User: The target is an archaeal hydrogenase maturation protease.

Target sequence: MTLLVLGLGNDLLGDDGIGLLAAASLEGHLGSRVEIARSGRSGLYLVEELEGYDDAIILDSVLGEQPGRVRELPAAALRPLGPSAHYAGLPEALALARSAGLRVPGRLRIFAVEIGVVQTIGSTPSLAVRSAVDGLVALVKETASAWGYLPTREAIHA

Starting minibinder: SNIETVTKDDFLRMFPALVAAAAAVPPAGGEEEERNRRSARRFFDAVMKALDERGTVVINFDFGN

Modelled complex:
């Protein structure tokens, strides 16, 4: 079994780079059964990024009222008319891909950091949004452990 | 109910919307755009083959916990 941790976003759009930053912080820290990747792609094109993995965790940003707040996006939010435009049609595309015989993740969790609507071209994530990285990392590790990709705490030596 | 039945006509109506959602980021020319076209073609062909063989496909939106 192979887990993909996929950071989404655009490094040129300030806080929208937070998923990419969080994925980068996990590079090399989760063992050989967990692959870390980063992408600026969205929608249907994410199906190709997700193909070949048994499970996936997506790290992204979402428009919200409290920049830096971490949320899990439910499957209902991923339907075409849901609140997240980044994932419009992704559940349909993944379900269609699976029905067509493509190997795609059977378990998917999406963790997103709330960001504001105004982003400065060329900026890095703000302090408020950057402080969410530790929370995202913890959620990824908890999920990977629960899915059997990470050893127990007793098996980890300092 | 997280189960839906998709006909060929349903898919042909969905596919432009799926491609449009994927193009929400400003388009870049060259290698990325060509990779995107190949991905969309591959996905379209796979789903159309399944629909041609079965008449419909059943999809389930329940992603495991």
């Amino acid at each position: 079994m192979t887990l993909l941790v996929l950071g989404l976003g655009n490094d040129l759009l300030g806080d929208d780079g937070i998923g990419l930053l969080a994925a980068a912080s996990l590079e090399g820290h989760l063992g050989s059964r967990v692959e870390i990747a980063r992408s600026g792609r969205s929608g249907l094109y994410l199906v190709e990024e997700l193909e070949g993995y048994d499970d996936a965790i997506i790290l992204d940003s979402v428009l919200g009222e409290q920049p830096g707040r971490v949320r899990e996006l439910p499957a209902a939010a991923l339907r075409p008319l849901g609140p997240s435009a980044h994932y419009a049609g992704l559940p349909e595309a993944l379900a269609l891909a699976r029905s067509a015989g493509l190997r795609v993740p059977g378990r998917l969790r999406i963790f997103a950091v709330e960001i504001g609507v105004v982003q400065t071209i060329g900026s890095t994530p703000s302090l408020a949004v950057r402080s969410a990285v530790d929370g995202l990392v913890a959620l990824v590790k908890e999920t990977a452990s629960a899915w059997g990709y990470l050893p127990t705490r007793e098996a980890i030596h300092a | 109910s997280n189960i839906e039945t998709v006909t060929k006509d349903d898919f042909l109506r969905m596919f432009p919307a799926l491609v449009a959602a994927a193009a929400a980021v400003p388009p870049a020319g060259g290698e990325e755009e060509e990779r995107n076209r190949r991905s969309a073609r591959r996905f379209f062909d796979a789903v159309m083959k399944a629909l041609d063989e079965r008449g419909t496909v059943v999809i389930n939106f329940d992603f495991g916990n």

Advisor: All structures and binding effects here are computed predictions, with no experimental measurements behind them.

User: The first step is A17->E, in the binder's first helix. What happens?

Advisor: The starting design has no reliable placement on the target, so A17 has no contacts to describe. The substitution is predicted to be helpful, and this design becomes the current lead. E17 makes no lasting contact with the target, leaving the gain unexplained.

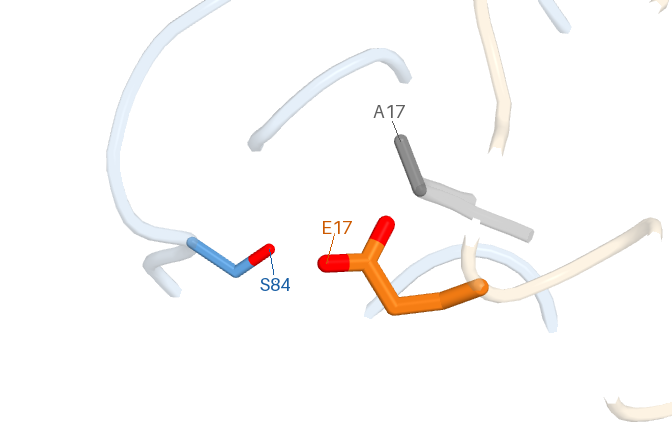
Binder substitution A17->E is shown near target S84, with the old side chain gray, the new one orange and the target residue blue. Dashes in these pictures mark polar contacts in a single prediction; the discussion ignores those that don't recur across predictions.

User: What about V19->L + N60->S?

Advisor: V19, in the first helix, has no consistent partner, and N60, in the second strand, grazes target A95 and R98. The pair is predicted to improve binding greatly and is carried forward. L19 rests against target L44 and Y45, while S60 keeps the same faint contacts. Binder F15 leaves target L44, E92 and A93, as binder L18, A21 and A22 engage target G89, A88 and S42. Leucine's longer reach may help reseat the helix, but this step cannot separate the substitutions.

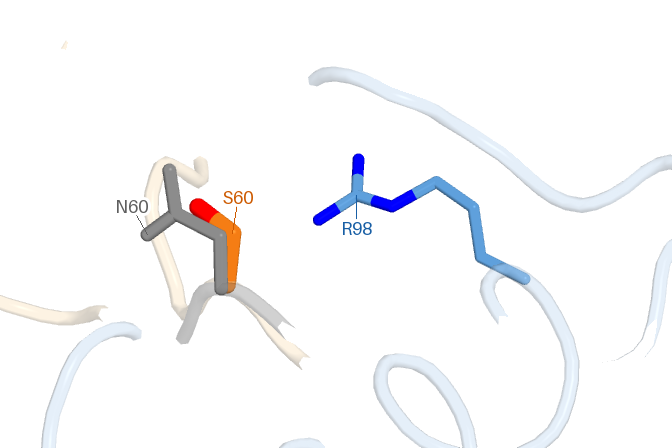
Binder substitution N60->S is shown with target R98.

User: How does L18->M + V47->Q fare?

Advisor: L18 lies against target G89, and V47, in the second helix, against target L96. The variant is far inferior by the score and cannot be placed reliably. A polar amide may suit that leucine poorly, though the methionine could also contribute.

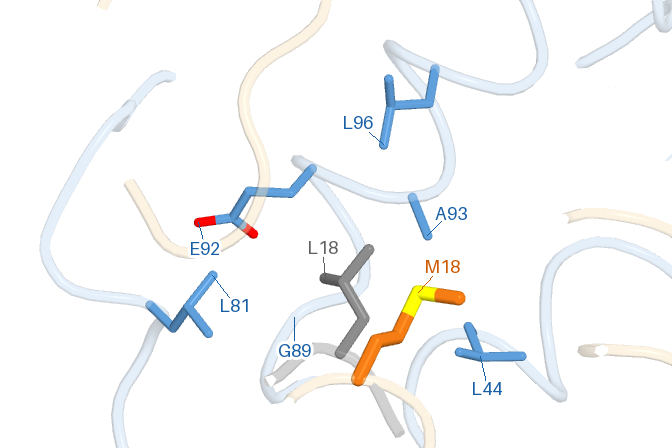
L18->M is overlaid on the earlier pose, near target residues including L44, G89 and E92.

User: And M14->F + F43->W?

Advisor: M14, in the first helix, touches target L96, and F43, in the second, touches target A93 and L96. Together the substitutions are predicted to be very harmful. No dependable pose remains, perhaps because two larger side chains crowd the same leucine.

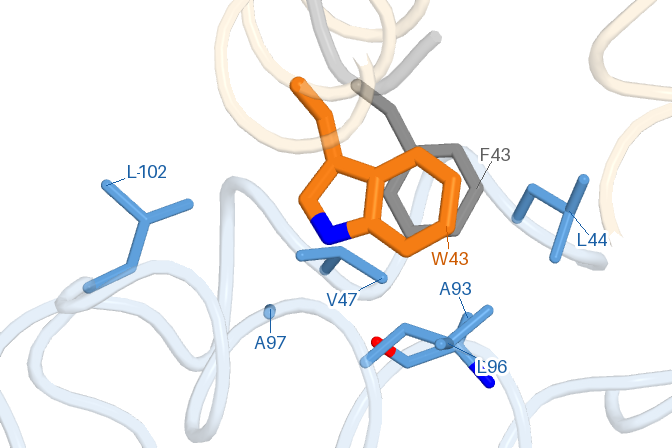
F43->W is shown among target residues including A93, L96 and A97.

User: What does G29->S do?

Advisor: G29 sits in a loop with no regular target contact. Serine is predicted to impair binding severely. It finds no partner either, but the pose shifts, separating binder A22, F61 and F63 from target G43, A95 and R98, respectively. Glycine's backbone freedom may matter to this loop.

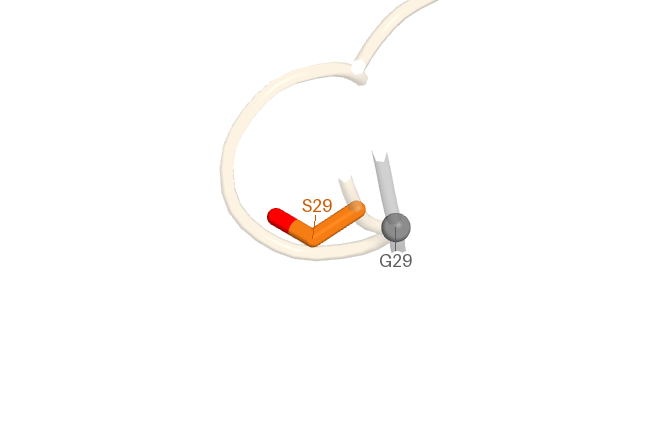
G29->S is shown with the old binder overlaid on the new pose and no target residue close enough to draw.

User: What comes of A40->I + V47->A?

Advisor: Both are in the second helix, where A40 brushes target L44 and Y45 and V47 meets target L96. The result is far inferior by the score, with no trustworthy placement. Isoleucine may crowd one spot while alanine leaves the other underfilled.

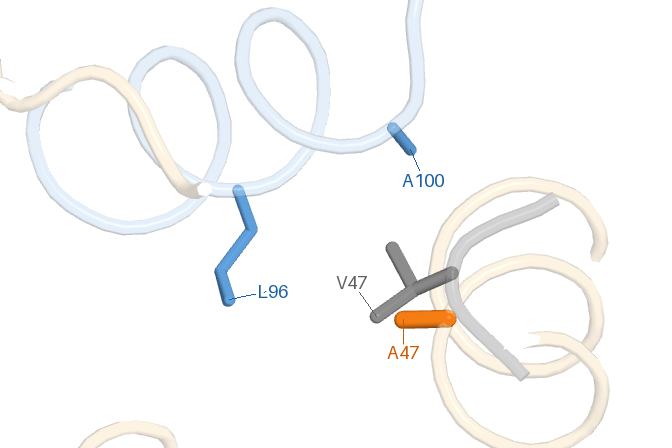
V47->A is overlaid on the earlier pose beside target L96 and A100.

User: How about A21->H + A46->L?

Advisor: A21, in the first helix, sits against target A88, and A46, in the second, against target L102. This step is predicted to be very harmful, and the binder's position becomes uncertain. One or both sites may have room only for a small side chain.

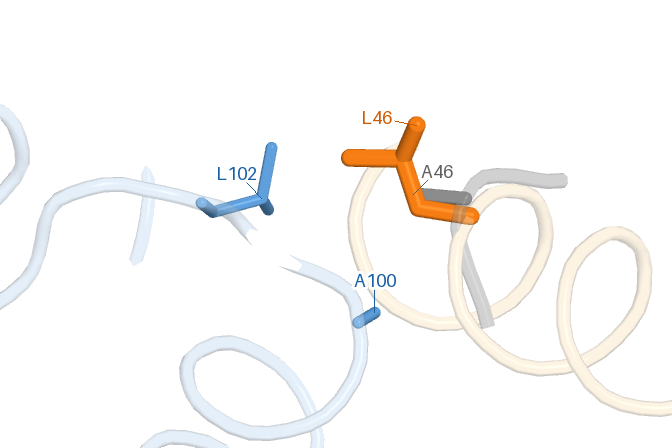
A46->L is overlaid on the earlier pose beside target A100 and L102.

User: What happens with L19->I + E32->W?

Advisor: L19 contacts target L44 and Y45, while E32, in the second helix, skims target G40 and R41. By the score, the pair is far inferior. In a shifted pose, I19 has no stable contact and W32 only grazes target R41. Binder F15 returns to the interface as L18, A21 and A22 lose contacts. Isoleucine branches nearer the backbone and may fit less well, although its effect is not isolated.

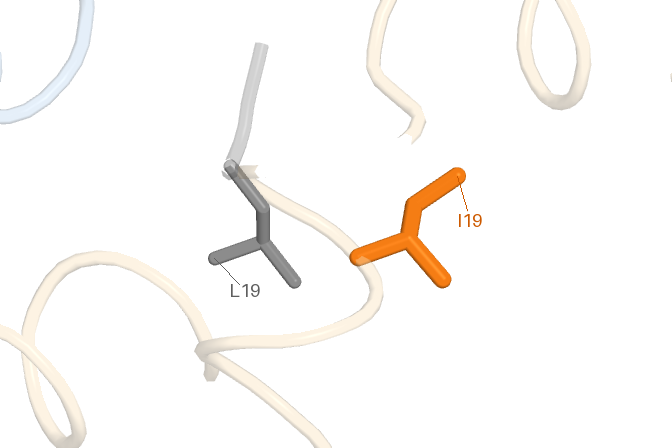
L19->I is shown with the old binder overlaid on the new pose and no target residue within drawing range.

User: And E17->Y + S39->D?

Advisor: E17 has no fixed partner, whereas S39, in the second helix, hydrogen-bonds to target R41 and E48. The combination is predicted to impair binding greatly and yields no reliable pose. Repulsion between aspartate and target E48 is plausible, but the tyrosine may share the blame.

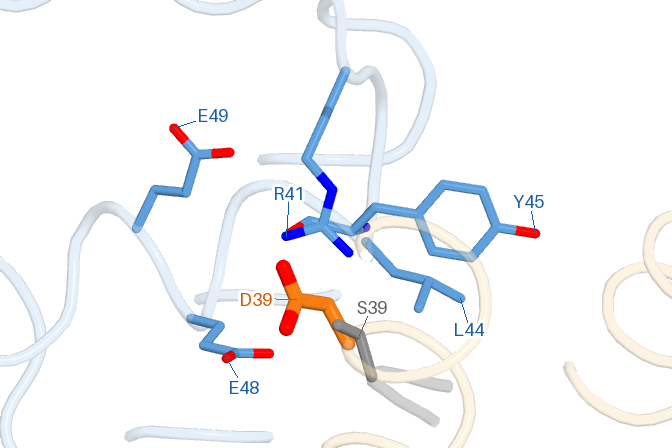
S39->D is overlaid on the earlier pose, near target residues including R41, E48 and E49.

User: What about L19->Y + R42->V?

Advisor: L19 rests on target L44 and Y45, and R42, in the second helix, forms a salt bridge with target E51. These substitutions are predicted to be highly harmful, leaving the pose unresolved. Valine cannot form that bridge, and tyrosine may be too bulky for the leucine's place.

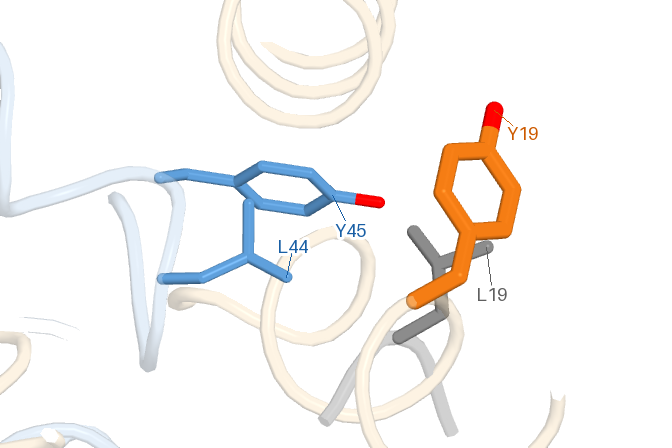
L19->Y is overlaid on the earlier pose beside target L44 and Y45.

User: How does A24->L + G29->S compare?

Advisor: Neither A24, in the first helix, nor G29 touches the target consistently. The pair is superior by the score and becomes the current lead. L24 reaches target A85, while S29 stays unengaged. Binder R42 adds a salt bridge to target E48, and binder A22 loses target G43. Since G29->S alone is predicted to harm the same design, the leucine appears responsible, probably through added hydrophobic contact.

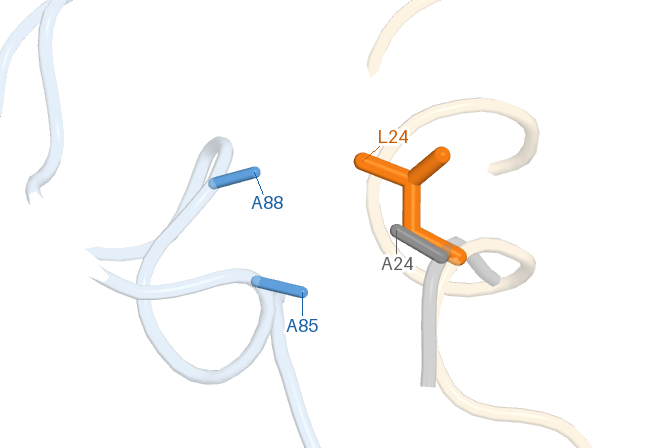
A24->L is shown with target A85 and A88.

User: What does R35->P do?

Advisor: R35, in the second helix, lies against target R41 despite their like charges and forms salt bridges with target E48 and E49. Proline is predicted to impair binding severely. It makes only a backbone hydrogen bond to target R41, and binder L18, L19 and A21 lose contacts as F15 moves in. The lost bridges and proline's tendency to distort helices are both likely causes.

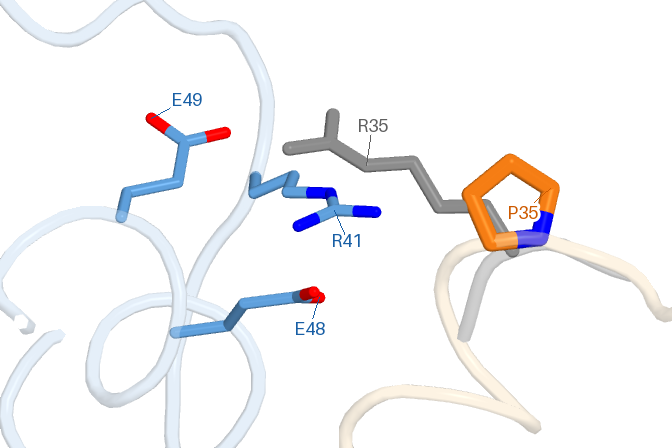
R35->P is shown with target R41, E48 and E49.

User: And A22->L?

Advisor: A22 touches target Y45, and its backbone hydrogen-bonds to target S42. The variant is far inferior by the score. L22 holds neither contact, and binder L18, L19 and A21 lose packing while M14 engages target A88. A small residue seems necessary for this end of the helix to sit close.

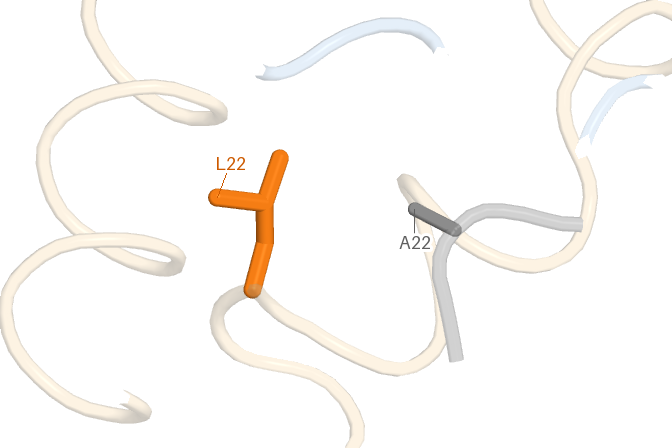
A22->L is shown with the old binder overlaid on the new pose and no target residue near enough to include.

User: What is the effect of R42->F?

Advisor: In the current lead, R42 pairs with target E48 and E51. Replacing it is predicted to be very harmful. The ring lies against both glutamates and target L102 but cannot complement the charges, which probably explains the loss. Binder L24 also leaves target A85, and binder F63 loses its backbone hydrogen bond with target L108.

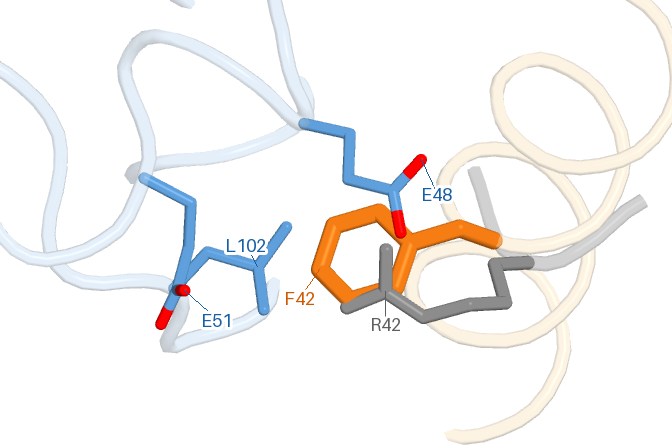
R42->F is shown with target E48, E51 and L102.

User: What about S60->N, restoring the starting residue?

Advisor: S60 only brushes target A95 and R98. The reversal is predicted to impair binding greatly. N60 grazes target A95, and binder F15 regains contacts as L18, L19 and A21 lose theirs. Serine therefore matters in this design, perhaps through the binder's fold, since its direct contacts do not explain the effect.

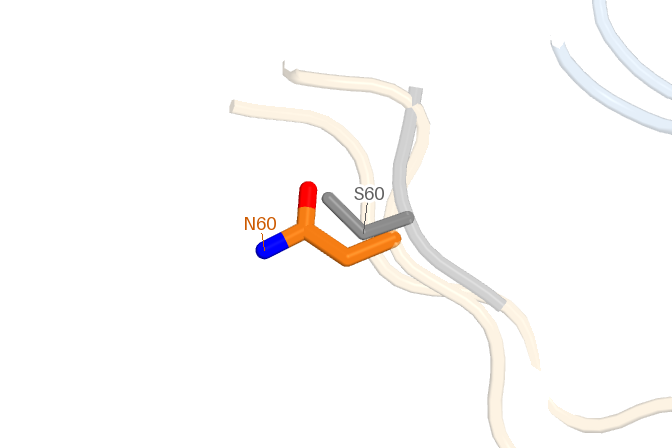
S60->N is shown with no target residue close enough to draw.

User: How does V25->F fare?

Advisor: V25, in the loop after the first helix, nestles against target S42, A85 and H86. Phenylalanine is far inferior by the score. It finds no lasting contact, and binder L19, A21 and L24 lose packing, although S39 and F43 gain some. The ring is probably too large for the site.

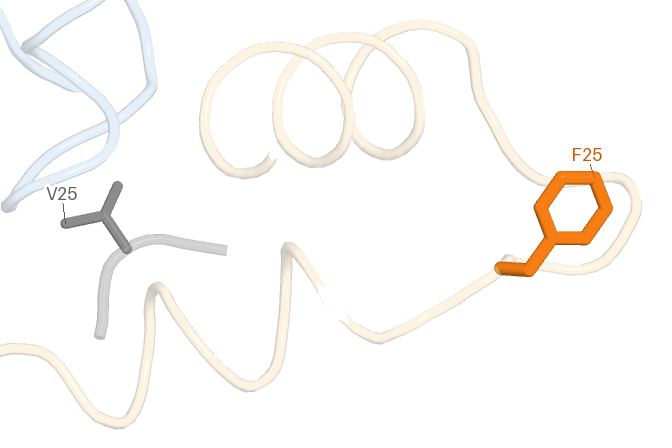
V25->F is shown with the old binder overlaid on the new pose and no target residue in drawing range.

User: And V25->T + D62->L?

Advisor: V25 has those same three partners, and loop residue D62 makes a backbone hydrogen bond to target R98. This step is predicted to be harmful. T25 touches and hydrogen-bonds to target S42 but gives up A85 and H86, while L62 has no steady partner. Binder F63 loses target R98 and L108, and binder R42 its bridge to target E48. Either reduced nonpolar packing or a disturbed tail could be responsible.

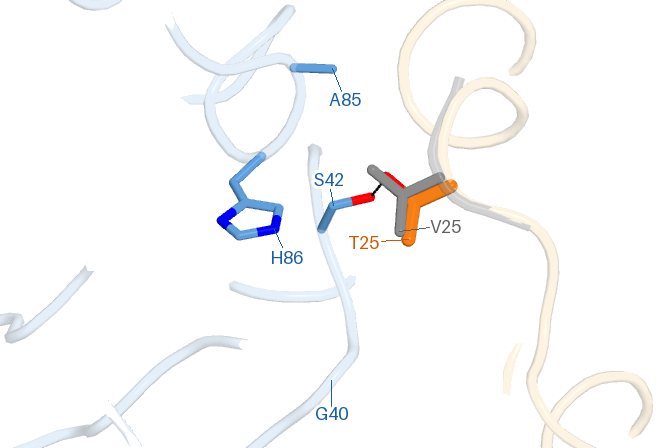
V25->T is shown with target G40, S42, A85 and H86.

User: What comes of V6->Y + A22->K?

Advisor: V6, in the first strand, touches target L96, and A22 meets target S42 and Y45. The pair is predicted to impair binding strongly. Y6 still reaches target L96, and K22 keeps the backbone bond but loses target Y45. Binder L24 and V25 lose contacts while F43 gains some. This fits a need for a small residue at position 22, though tyrosine may contribute.

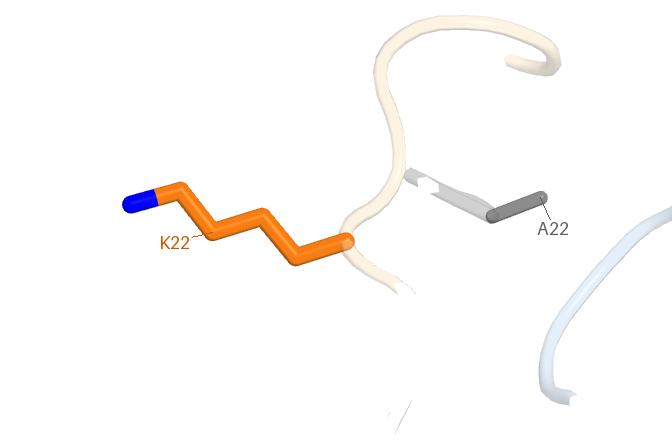
A22->K is shown with the old binder overlaid on the new pose and no target residue near enough to draw.

User: What does A50->L do?

Advisor: A50, in the second helix, faces target A100 at close range. Leucine is predicted to be very harmful, and no reliable pose emerges. The two alanines probably pack too closely to admit more bulk.

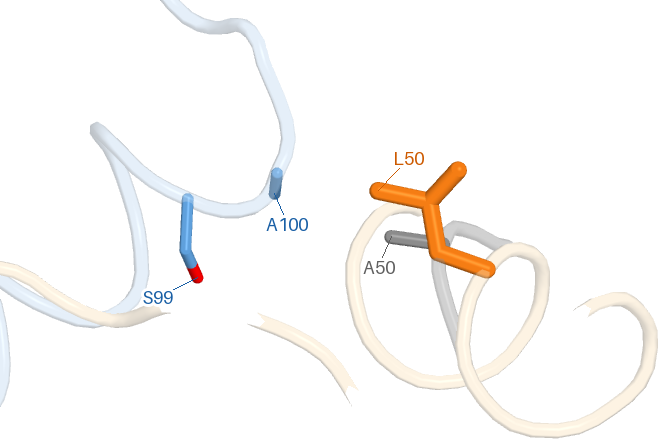
A50->L is overlaid on the earlier pose beside target S99 and A100.

User: Which design is best overall?

Advisor: The current lead, carrying A17->E + V19->L + A24->L + G29->S + N60->S, is far superior to the start by the score and has a confidently predicted interface.

Final sequence: SNIETVTKDDFLRMFPELLAAAALVPPASGEEEERNRRSARRFFDAVMKALDERGTVVISFDFGN

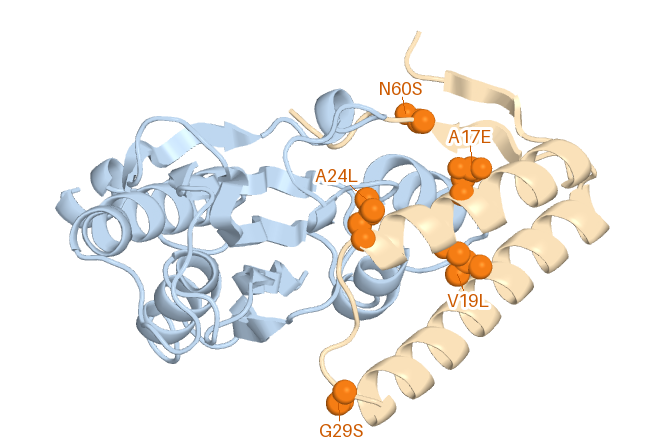
The final complex shows the target in pale blue and the binder in pale orange, with side chains that differ from the start as orange spheres.

User: What does this target want from a binder?

Advisor: The predictions favor a hydrophobic center, with binder V6, F11, M14, F43, V47 and I59 surrounding target L96, and binder F61 and F63 extending it over target P91. Medium-sized nonpolar residues at binder positions 18, 19, 24 and 25 cover target G89, L44, A85 and H86. Alanine suits the close approaches at binder positions 22 and 50, and possibly 21 and 46, which change only together. Serine is favored at binder position 60 despite minimal contact.

Target E48, E49 and E51 favor positive partners, supplied by binder R35 and R42, while neutral binder N36 and S39 hydrogen-bond to target R41. The predictions argue against removing those arginines, putting proline in the second helix, or adding bulk at binder positions 22, 25 and 50. Less certainly, since the evidence comes from paired substitutions, they disfavor an acid at binder position 39 and resizing the side chains around target L96.